Interface edits to a minibinder against Cphy_2880

The starting design is a 63-residue, three-helix minibinder that lies across strands and flanking helices of Cphy_2880, a putative regulatory protein from Lachnoclostridium phytofermentans.

Target sequence: MNKLINIGFGNVVNAGKIISVIRPEAAPVKRMVQNAKDSGSCVDATCGRKCKAVVVMETGQIVLSALLPETIANRVNQRESIESNEVFQAL

Starting design: PPMSGAEALAVFTPVRPDLSPGESLEFVERRAKRLSPDIRRDLLEIARAYSEAMEELLAAAAQ

Predicted complex (target, then binder):
């Protein structure tokens, strides 16, 4: 079973339910985010910081994160290493 | 105009980087079933552009 991973500011998601992580700049991504906002399925987890990643959840939510997509993907692929997670999250 | 291959490679981060381009697209397609039709369409546009771009890179490397 997949673990919860932190996508910023204590916000957690089920790593096993992530379909993809996408940068916010492309037109289809912007449409996707706007549609999620319009339907009430967009979760803003940026806490006011710049959005760097759009996380598409299998459950139907679009989650906005201030973490880089690579950071999130690494956490998904390293779920057994929570205690050593800081080593892979160098600034 | 559709998303360019270069743009798709720059924006899309697969959660299973161990999969081939076709397997990666299938992974997205299978898990996108619960998404609204509009969101699923946009997600699949991105995922297909990524898969196509990766296939082109692999084909070029094989020459």
């Amino acid at each position: 079973m997949n673990k919860l991973i932190n996508i910023g500011f204590g916000n957690v998601v089920n790593a096993g339910k992530i379909i993809s992580v996408i940068r916010p700049e492309a037109a289809p991504v912007k449409r996707m985010v706007q549609n999620a906002k319009d339907s009430g399925s967009c979760v803003d987890a940026t806490c006011g910081r710049k959005c760097k990643a759009v996380v598409v959840m299998e459950t139907g939510q679009i989650v906005l994160s201030a973490l880089l997509p690579e950071t999130i993907a690494n956490r998904v692929n390293q779920r057994e290493s929570i205690e050593s997670n800081e080593v892979f999250q160098a600034l | 105009p559709p998303m360019s291959g270069a743009e798709a490679l720059a924006v899309f981060t697969p959660v299973r980087p161990d999969l081939s381009p076709g397997e990666s697209l299938e992974f997205v397609e299978r898990r996108a079933k619960r998404l609204s039709p509009d969101i699923r369409r946009d997600l699949l546009e991105i995922a297909r552009a990524y898969s196509e771009a990766m296939e082109e890179l692999l084909a070029a490397a094989a020459q």

All structures and binding effects described here are computed, not measured.

Binder Val11 and Thr13 form backbone-to-backbone hydrogen bonds with target Arg23 and Val21, respectively. The binder's second helix covers target Ile19, and its third meets a nonpolar surface including target Ile22, Pro28, Met32 and Val56. Each mutant derives from the best design so far, the incumbent, and its edits are kept only where stated.

(1) Met3 to Ile and Arg31 to Tyr alter an N-terminal contact with target Pro28 and a second-helix salt bridge to target Glu58. Owing to these edits, the complex is predicted to weaken. Both replacements keep their neighbours, but neutral tyrosine cannot form the salt bridge, a plausible cause.

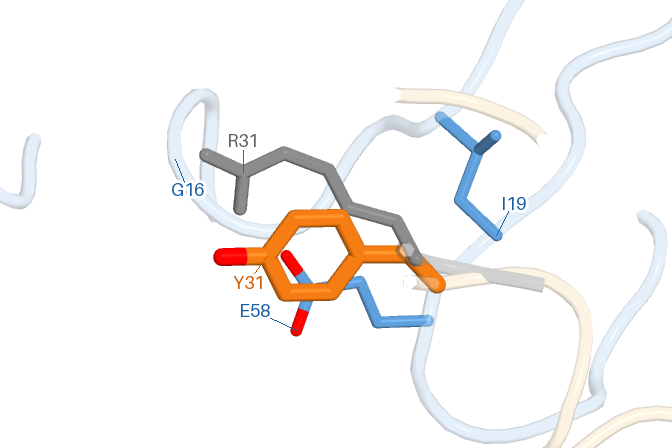
Binder Arg31 to Tyr near target Ile19 and Glu58, with the old side chain gray, the new one orange and target residues blue. In every panel, a dashed line is a polar contact in that particular model; some don't hold up in repeat predictions, and the text doesn't count them.

(2) Val11 to Ile changes a first-helix residue resting on target Ile22 and Arg23; Ser36 to Arg and Pro37 to Gly change residues without lasting contacts. What this does to predicted binding is leave it much as it is. Ile11 adds target Ala26 and Arg36 grazes target Asn35 and Ser39, perhaps offset by reduced packing on target Ile19.

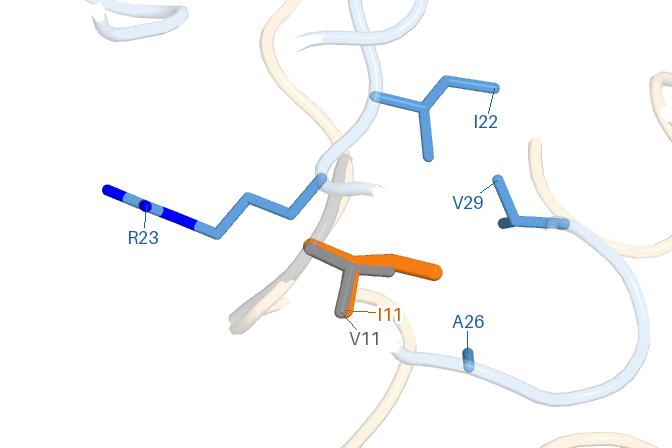
Binder Val11 to Ile beside target Ile22, Arg23 and Ala26.

(3) The edits are Ala10 to Arg, Asp38 to Pro, Glu45 to Met and Ile46 to Arg. Ala10 hydrogen-bonds through its backbone to target Arg23, Asp38 grazes target Asn35, Glu45 pairs with target Arg31, and Ile46 lies against target Ile22, Pro28 and Val29. The outcome is a large predicted loss of binding. No reliable pose emerges, so contacts cannot explain it, though a charge at nonpolar position 46 is a reasonable suspect.

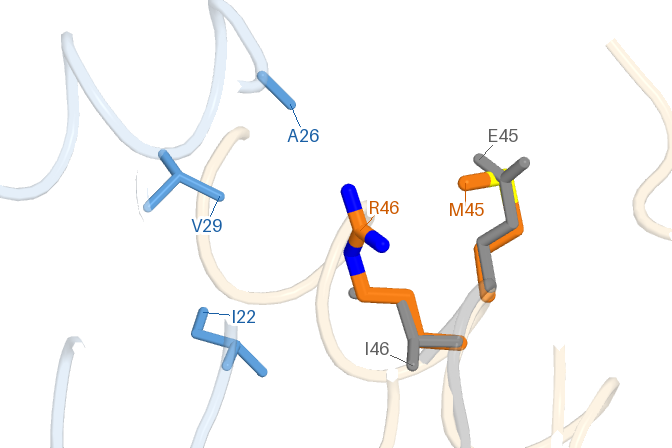
Binder Ile46 to Arg and Glu45 to Met near target Ile22, Ala26 and Val29, with the old binder overlaid on the new pose.

(4) Leu35 to Tyr, Asp38 to Tyr and Leu43 to Phe enlarge residues that meet target Ile19 and Gly60, brush target Asn35, and touch target Val56, respectively. This mutant is predicted to underperform the incumbent. Tyr35 hydrogen-bonds to the backbone of target Met57 and Gln61, and Phe43 packs more widely, but the bridge to target Glu58 and a hydrogen bond to target Asn77 disappear. The added bulk may displace the binder.

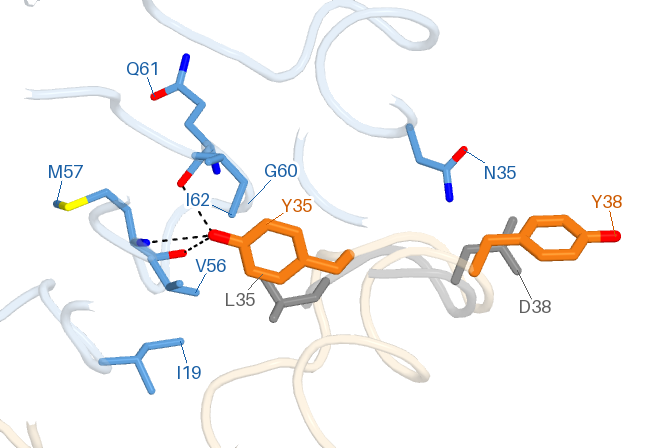
Binder Leu35 to Tyr and Asp38 to Tyr with target Asn35, Met57 and Gln61.

(5) Val11 to Ile, against target Ile22 and Arg23, joins Glu45 to Met, against target Pro28 and Arg31, and Ser51 to Ala, outside the interface. Owing to these edits, the modelled complex strengthens, and the mutant becomes the incumbent. Ile11 retains valine's contacts, while Met45 stays on target Pro28 without the salt bridge. The contacts offer little explanation; methionine may better suit the nonpolar proline ring, and alanine may stabilize the third helix.

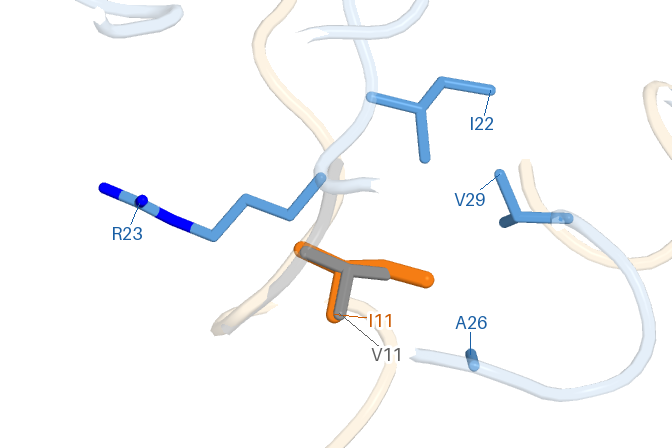
Binder Val11 to Ile with target Ile22, Arg23 and Val29.

(6) Asp38 to Asn, Leu43 to Gln and Ile46 to Met all fall in the third helix. Asp38 skims target Asn35, Leu43 lightly meets the patch around target Ile19, Met32 and Val56, and Ile46 rests on target Pro28. What these edits do to predicted binding is weaken it greatly. Gln43 hydrogen-bonds to target Ser20, and Met46 shifts to target Ile22. The new bond may not repay the cost of placing an amide among nonpolar groups.

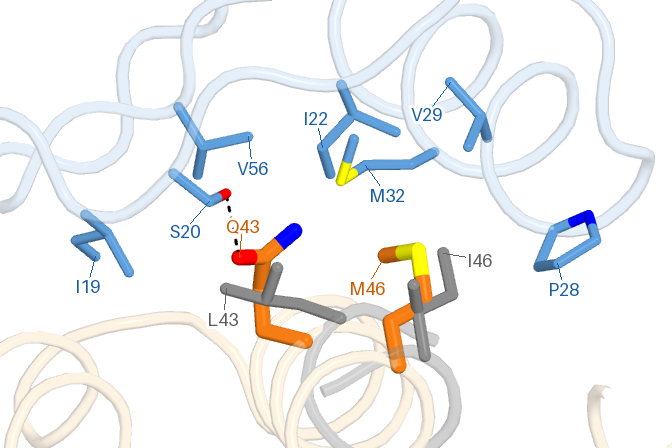
Binder Leu43 to Gln and Ile46 to Met near target Ser20, Ile22, Pro28 and Val56.

(7) Ala10 to Arg changes a residue just reaching target Arg23, while Lys33 to Pro, Ser36 to Arg and Glu56 to Arg change residues with no stable partner. The computed outcome is no real change in binding. Arg36 meets target Ser39 and the Arg10 backbone bonds to target Arg23, but packing lost at target Ile22 and Gly60 may cancel any benefit.

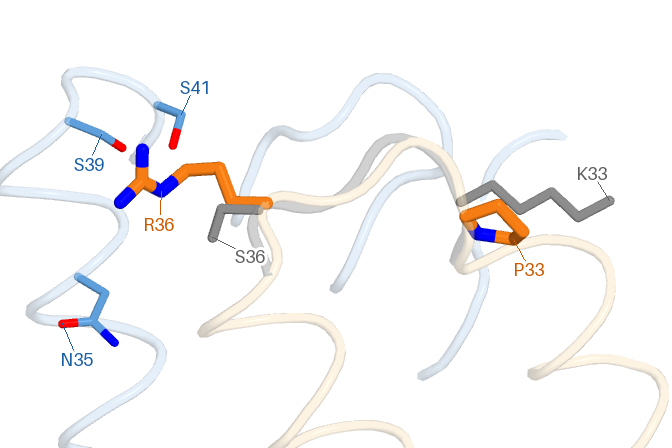
Binder Ser36 to Arg and Lys33 to Pro with target Asn35, Ser39 and Ser41.

(8) Leu35 to Tyr replaces a loop residue on target Ile19, Val56 and Gly60, and Ile39 to Leu a third-helix residue on target Met32, Asn35, Ala36 and Ile62. The binder bearing both is expected to perform like the incumbent. Tyr35 again bonds to the target backbone, and Leu39 keeps only target Met32. As in mutant 4, contacts with target Pro69 and Asn77 lapse, suggesting that tyrosine trades one region for another.

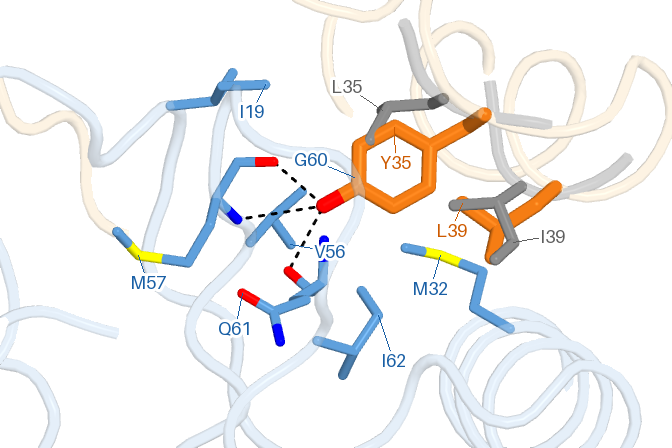
Binder Leu35 to Tyr and Ile39 to Leu among target Met32, Met57, Gln61 and Ile62.

(9) Ile39 to Leu, at that same site around target Met32, now accompanies Asp38 to Tyr, at the fringe of target Asn35. Owing to this pair, the complex is predicted to strengthen slightly, and both edits are kept. Leu39 touches target Met32 and Gly60, while Tyr38 finds no lasting partner. The benefit may be indirect, since binder Arg31 gains a hydrogen bond to the backbone of target Ile18 and binder Leu43 settles on target Ile19.

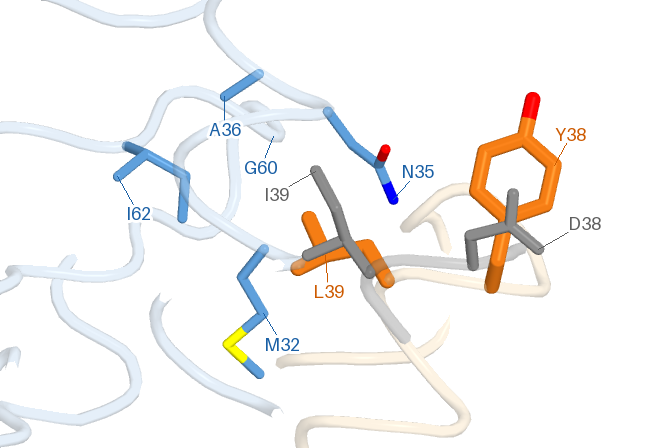
Binder Ile39 to Leu and Asp38 to Tyr near target Met32, Asn35 and Gly60.

(10) Tyr38 to Pro removes an unengaged ring, and Leu39 to Ile reverts the residue on target Met32 and Gly60. What this does to computed binding is leave it about as it is. Pro38 meets target Asn35 and Ile39 recovers its earlier contacts, while binder Arg31 loses its bonds to the target backbone. Either isomer seems acceptable at position 39.

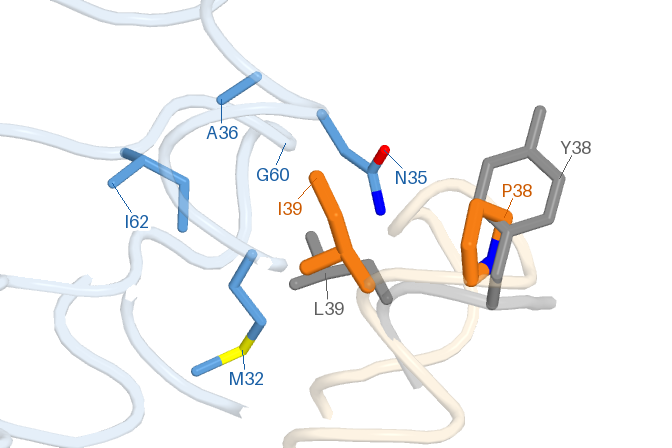
Binder Leu39 to Ile and Tyr38 to Pro near target Met32, Asn35, Ala36 and Ile62.

(11) The edits are Pro17 to Tyr, Arg31 to His, Leu43 to His and Ile46 to Val. Pro17 brushes target Asn77, and Ile46 target Ile22, Val29 and Met32; binder Arg31 bonds to the backbone of target Gly16 and Ile18, and Leu43 lies on target Ile19 and Val56. The outcome is a predicted loss of binding. Tyr17, His31 and His43 hydrogen-bond to target Asn74, Glu58 and Ser20, respectively, and Val46 touches target Ile22 and Pro28. Losing arginine's reach and making position 43 polar may outweigh these additions.

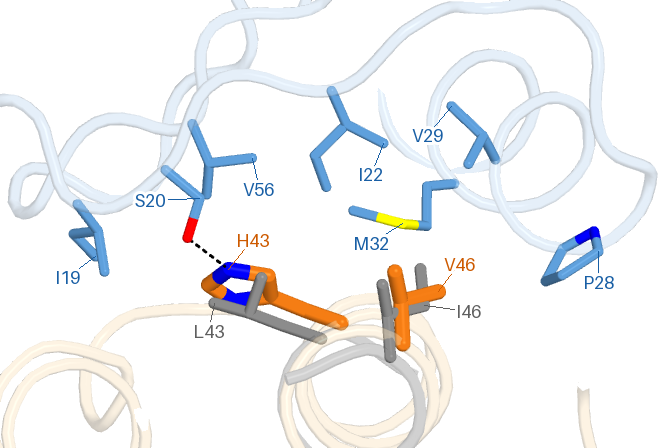
Binder Leu43 to His and Ile46 to Val with target Ile19, Ser20, Ile22 and Pro28.

(12) Ala32 to Ser alters a marginal contact with target Ile19, while Ser36 to Arg, Tyr38 to Pro and Glu56 to Arg alter unengaged residues. The binder bearing them is predicted to outperform the incumbent slightly, and replaces it. Arg36 hydrogen-bonds from its loop to target Asn35, Ser39 and Ser41, whereas the other new residues make little or no contact. These bonds, absent with Arg36 in mutants 2 and 7, may explain the gain, although the edit is not isolated.

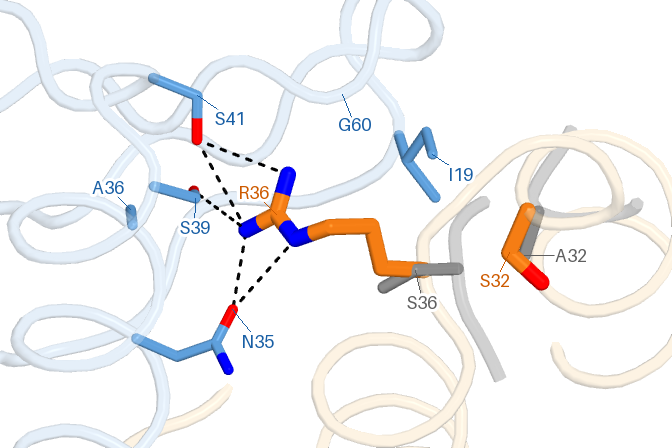
Binder Ser36 to Arg and Ala32 to Ser with target Ile19, Asn35, Ser39 and Ser41.

(13) Thr13 to Lys and Val15 to Ile change loop residues, the former on target Val21 and Pro69, the latter on target Ile18, Ile19 and Ser20. Arg36 to Ser replaces the partner of target Asn35, Ser39 and Ser41. With these edits, the modelled complex holds about as before. Ser36 disengages and Ile15 packs only against target Ile18, but Lys13 reaches target Glu70 and Ala73, possibly compensating.

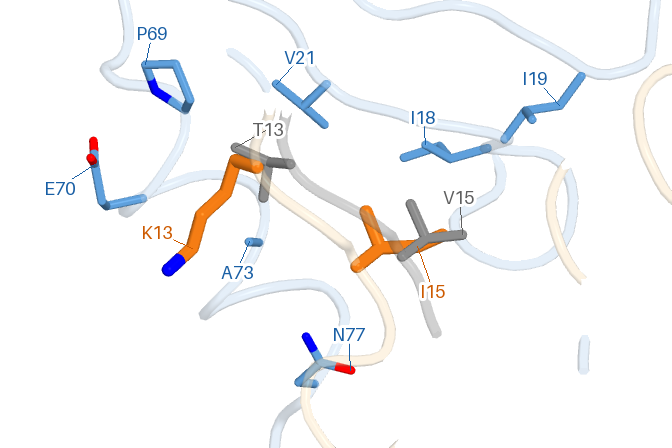
Binder Val15 to Ile and Thr13 to Lys near target Ile18, Val21, Pro69 and Glu70.

(14) Val15 to Tyr, Phe27 to Met and Leu35 to Tyr each replace a residue touching target Ile19. What they do to predicted binding is weaken it severely. Tyr15 extends to target Ala73 and Val76, Met27 stays on target Ile19, and Tyr35 repeats its backbone bonds, but binder Ile11 loses its backbone pairing with target Arg23. A large ring at position 15 may pry this segment out of place.

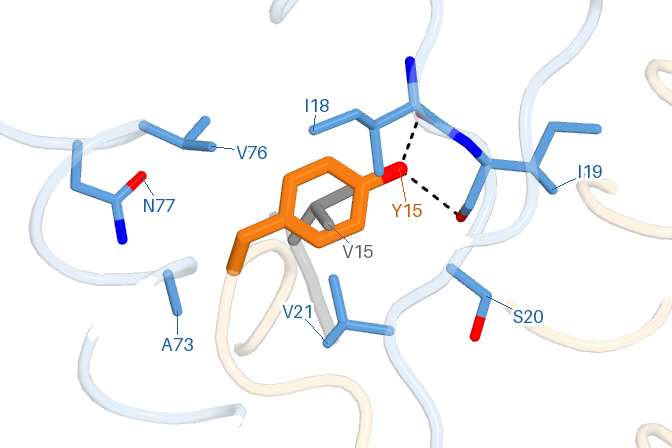
Binder Val15 to Tyr among target Ile18, Ile19, Ala73 and Val76.

(15) Thr13 to Val removes a hydroxyl beside target Val21 and Pro69, and Val15 to Ile lengthens the residue on target Ile18, Ile19 and Ser20. The outcome is no real change in predicted binding. Val13 packs against target Pro69 and Glu70, and Ile15 against target Ile18. Both keep their backbone hydrogen bonds, which probably accounts for the tolerance.

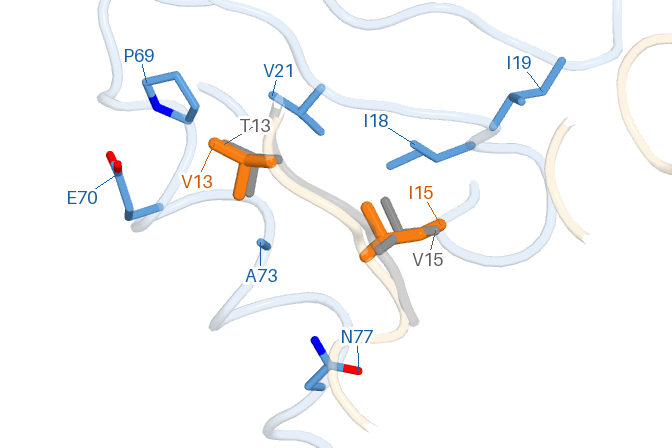
Binder Val15 to Ile and Thr13 to Val near target Ile18, Val21, Pro69 and Asn77.

(16) Ile11 to Val, Arg36 to Ser and Met45 to Leu shorten residues engaging target Ile22 and Arg23, the polar patch around target Ser39, and target Pro28, respectively. This mutant is computed to underperform the incumbent. Val11 and Leu45 keep those partners, but Ser36 makes no bonds, and packing on target Ile18, Val21 and Ile22 thins. Because mutant 13 tolerates Ser36, the loss probably reflects the combination.

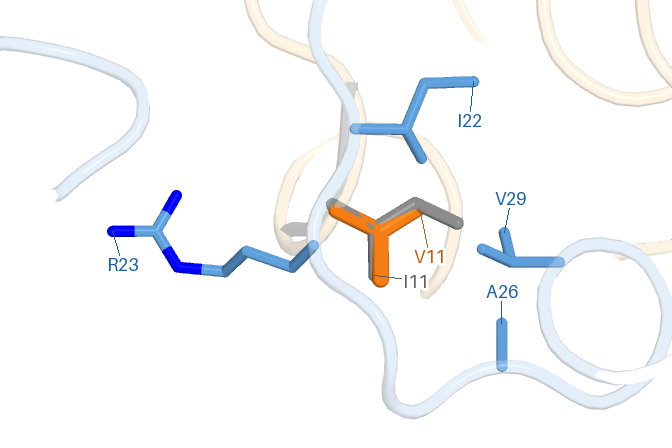
Binder Ile11 to Val beside target Ile22, Arg23 and Ala26.

(17) Ile11 to Val, on target Ile22 and Arg23, and Met45 to Leu, on target Pro28, now join Leu39 to Ile, on target Met32 and Ile62, and Ala51 to Ser, off the interface. With these edits, the complex is predicted to hold much as before. Val11 and Leu45 preserve their contacts, and Ile39 meets target Met32 and Asn35. The contrast with mutant 16 suggests that retaining Arg36 helps, though positions 39 and 51 also differ.

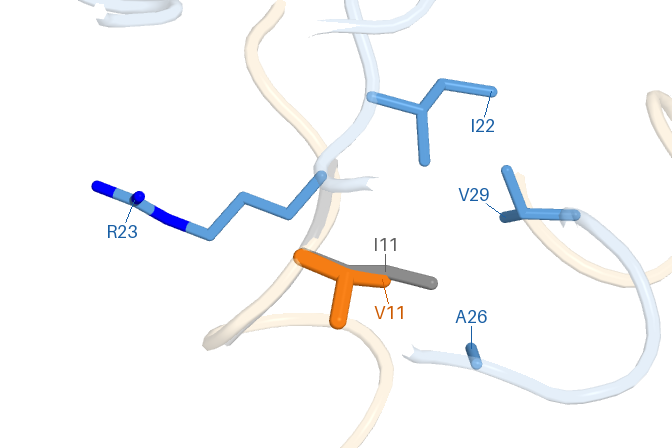
Binder Ile11 to Val with target Ile22, Arg23 and Val29.

The best design overall is mutant 12, which is predicted to bind far better than the start, with a confidently modelled interface. It carries Val11 to Ile, Ala32 to Ser, Ser36 to Arg, Asp38 to Pro, Ile39 to Leu, Glu45 to Met, Ser51 to Ala and Glu56 to Arg.

Final design: PPMSGAEALAIFTPVRPDLSPGESLEFVERRSKRLRPPLRRDLLMIARAYAEAMERLLAAAAQ

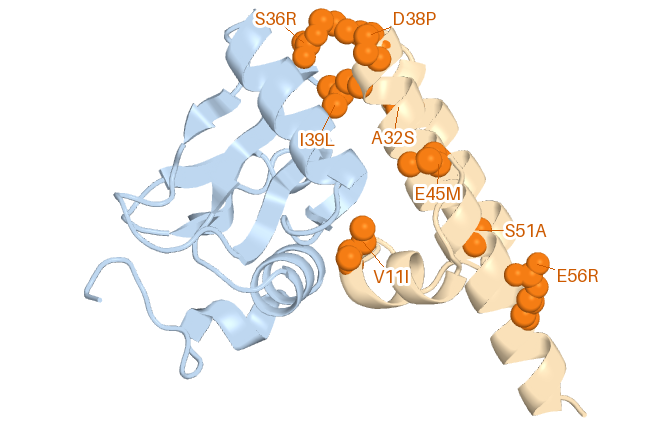
The final complex, with the target pale blue, the binder pale orange and side chains that differ from the start as orange spheres.

The predictions favor a binder that pairs its backbone at positions 11 and 13 with target Arg23 and Val21, with Phe12 against target Ser20 and Ile22. Valine or isoleucine suits positions 11 and 15, while position 13 accepts varied side chains. Binder Phe27, Val28 and Leu35 cover target Ile19, and medium-sized nonpolar residues at 39, 43, 45 and 46 suit the surface around target Met32 and Pro28. Around this core, the favored design uses charged side chains: binder Arg31 for target Glu58 and nearby backbone, binder Arg36 for target Asn35, Ser39 and Ser41, and binder Asp42 for target Arg31.

The predictions disfavor combinations that put polar residues at binder position 43, arginine at 46 or tyrosine at 15, or that replace binder Arg31, although none of these edits is tested alone. Mutants with tyrosine at 35 gain local contacts without any predicted improvement, so a new contact is best weighed against what the rest of the interface gives up.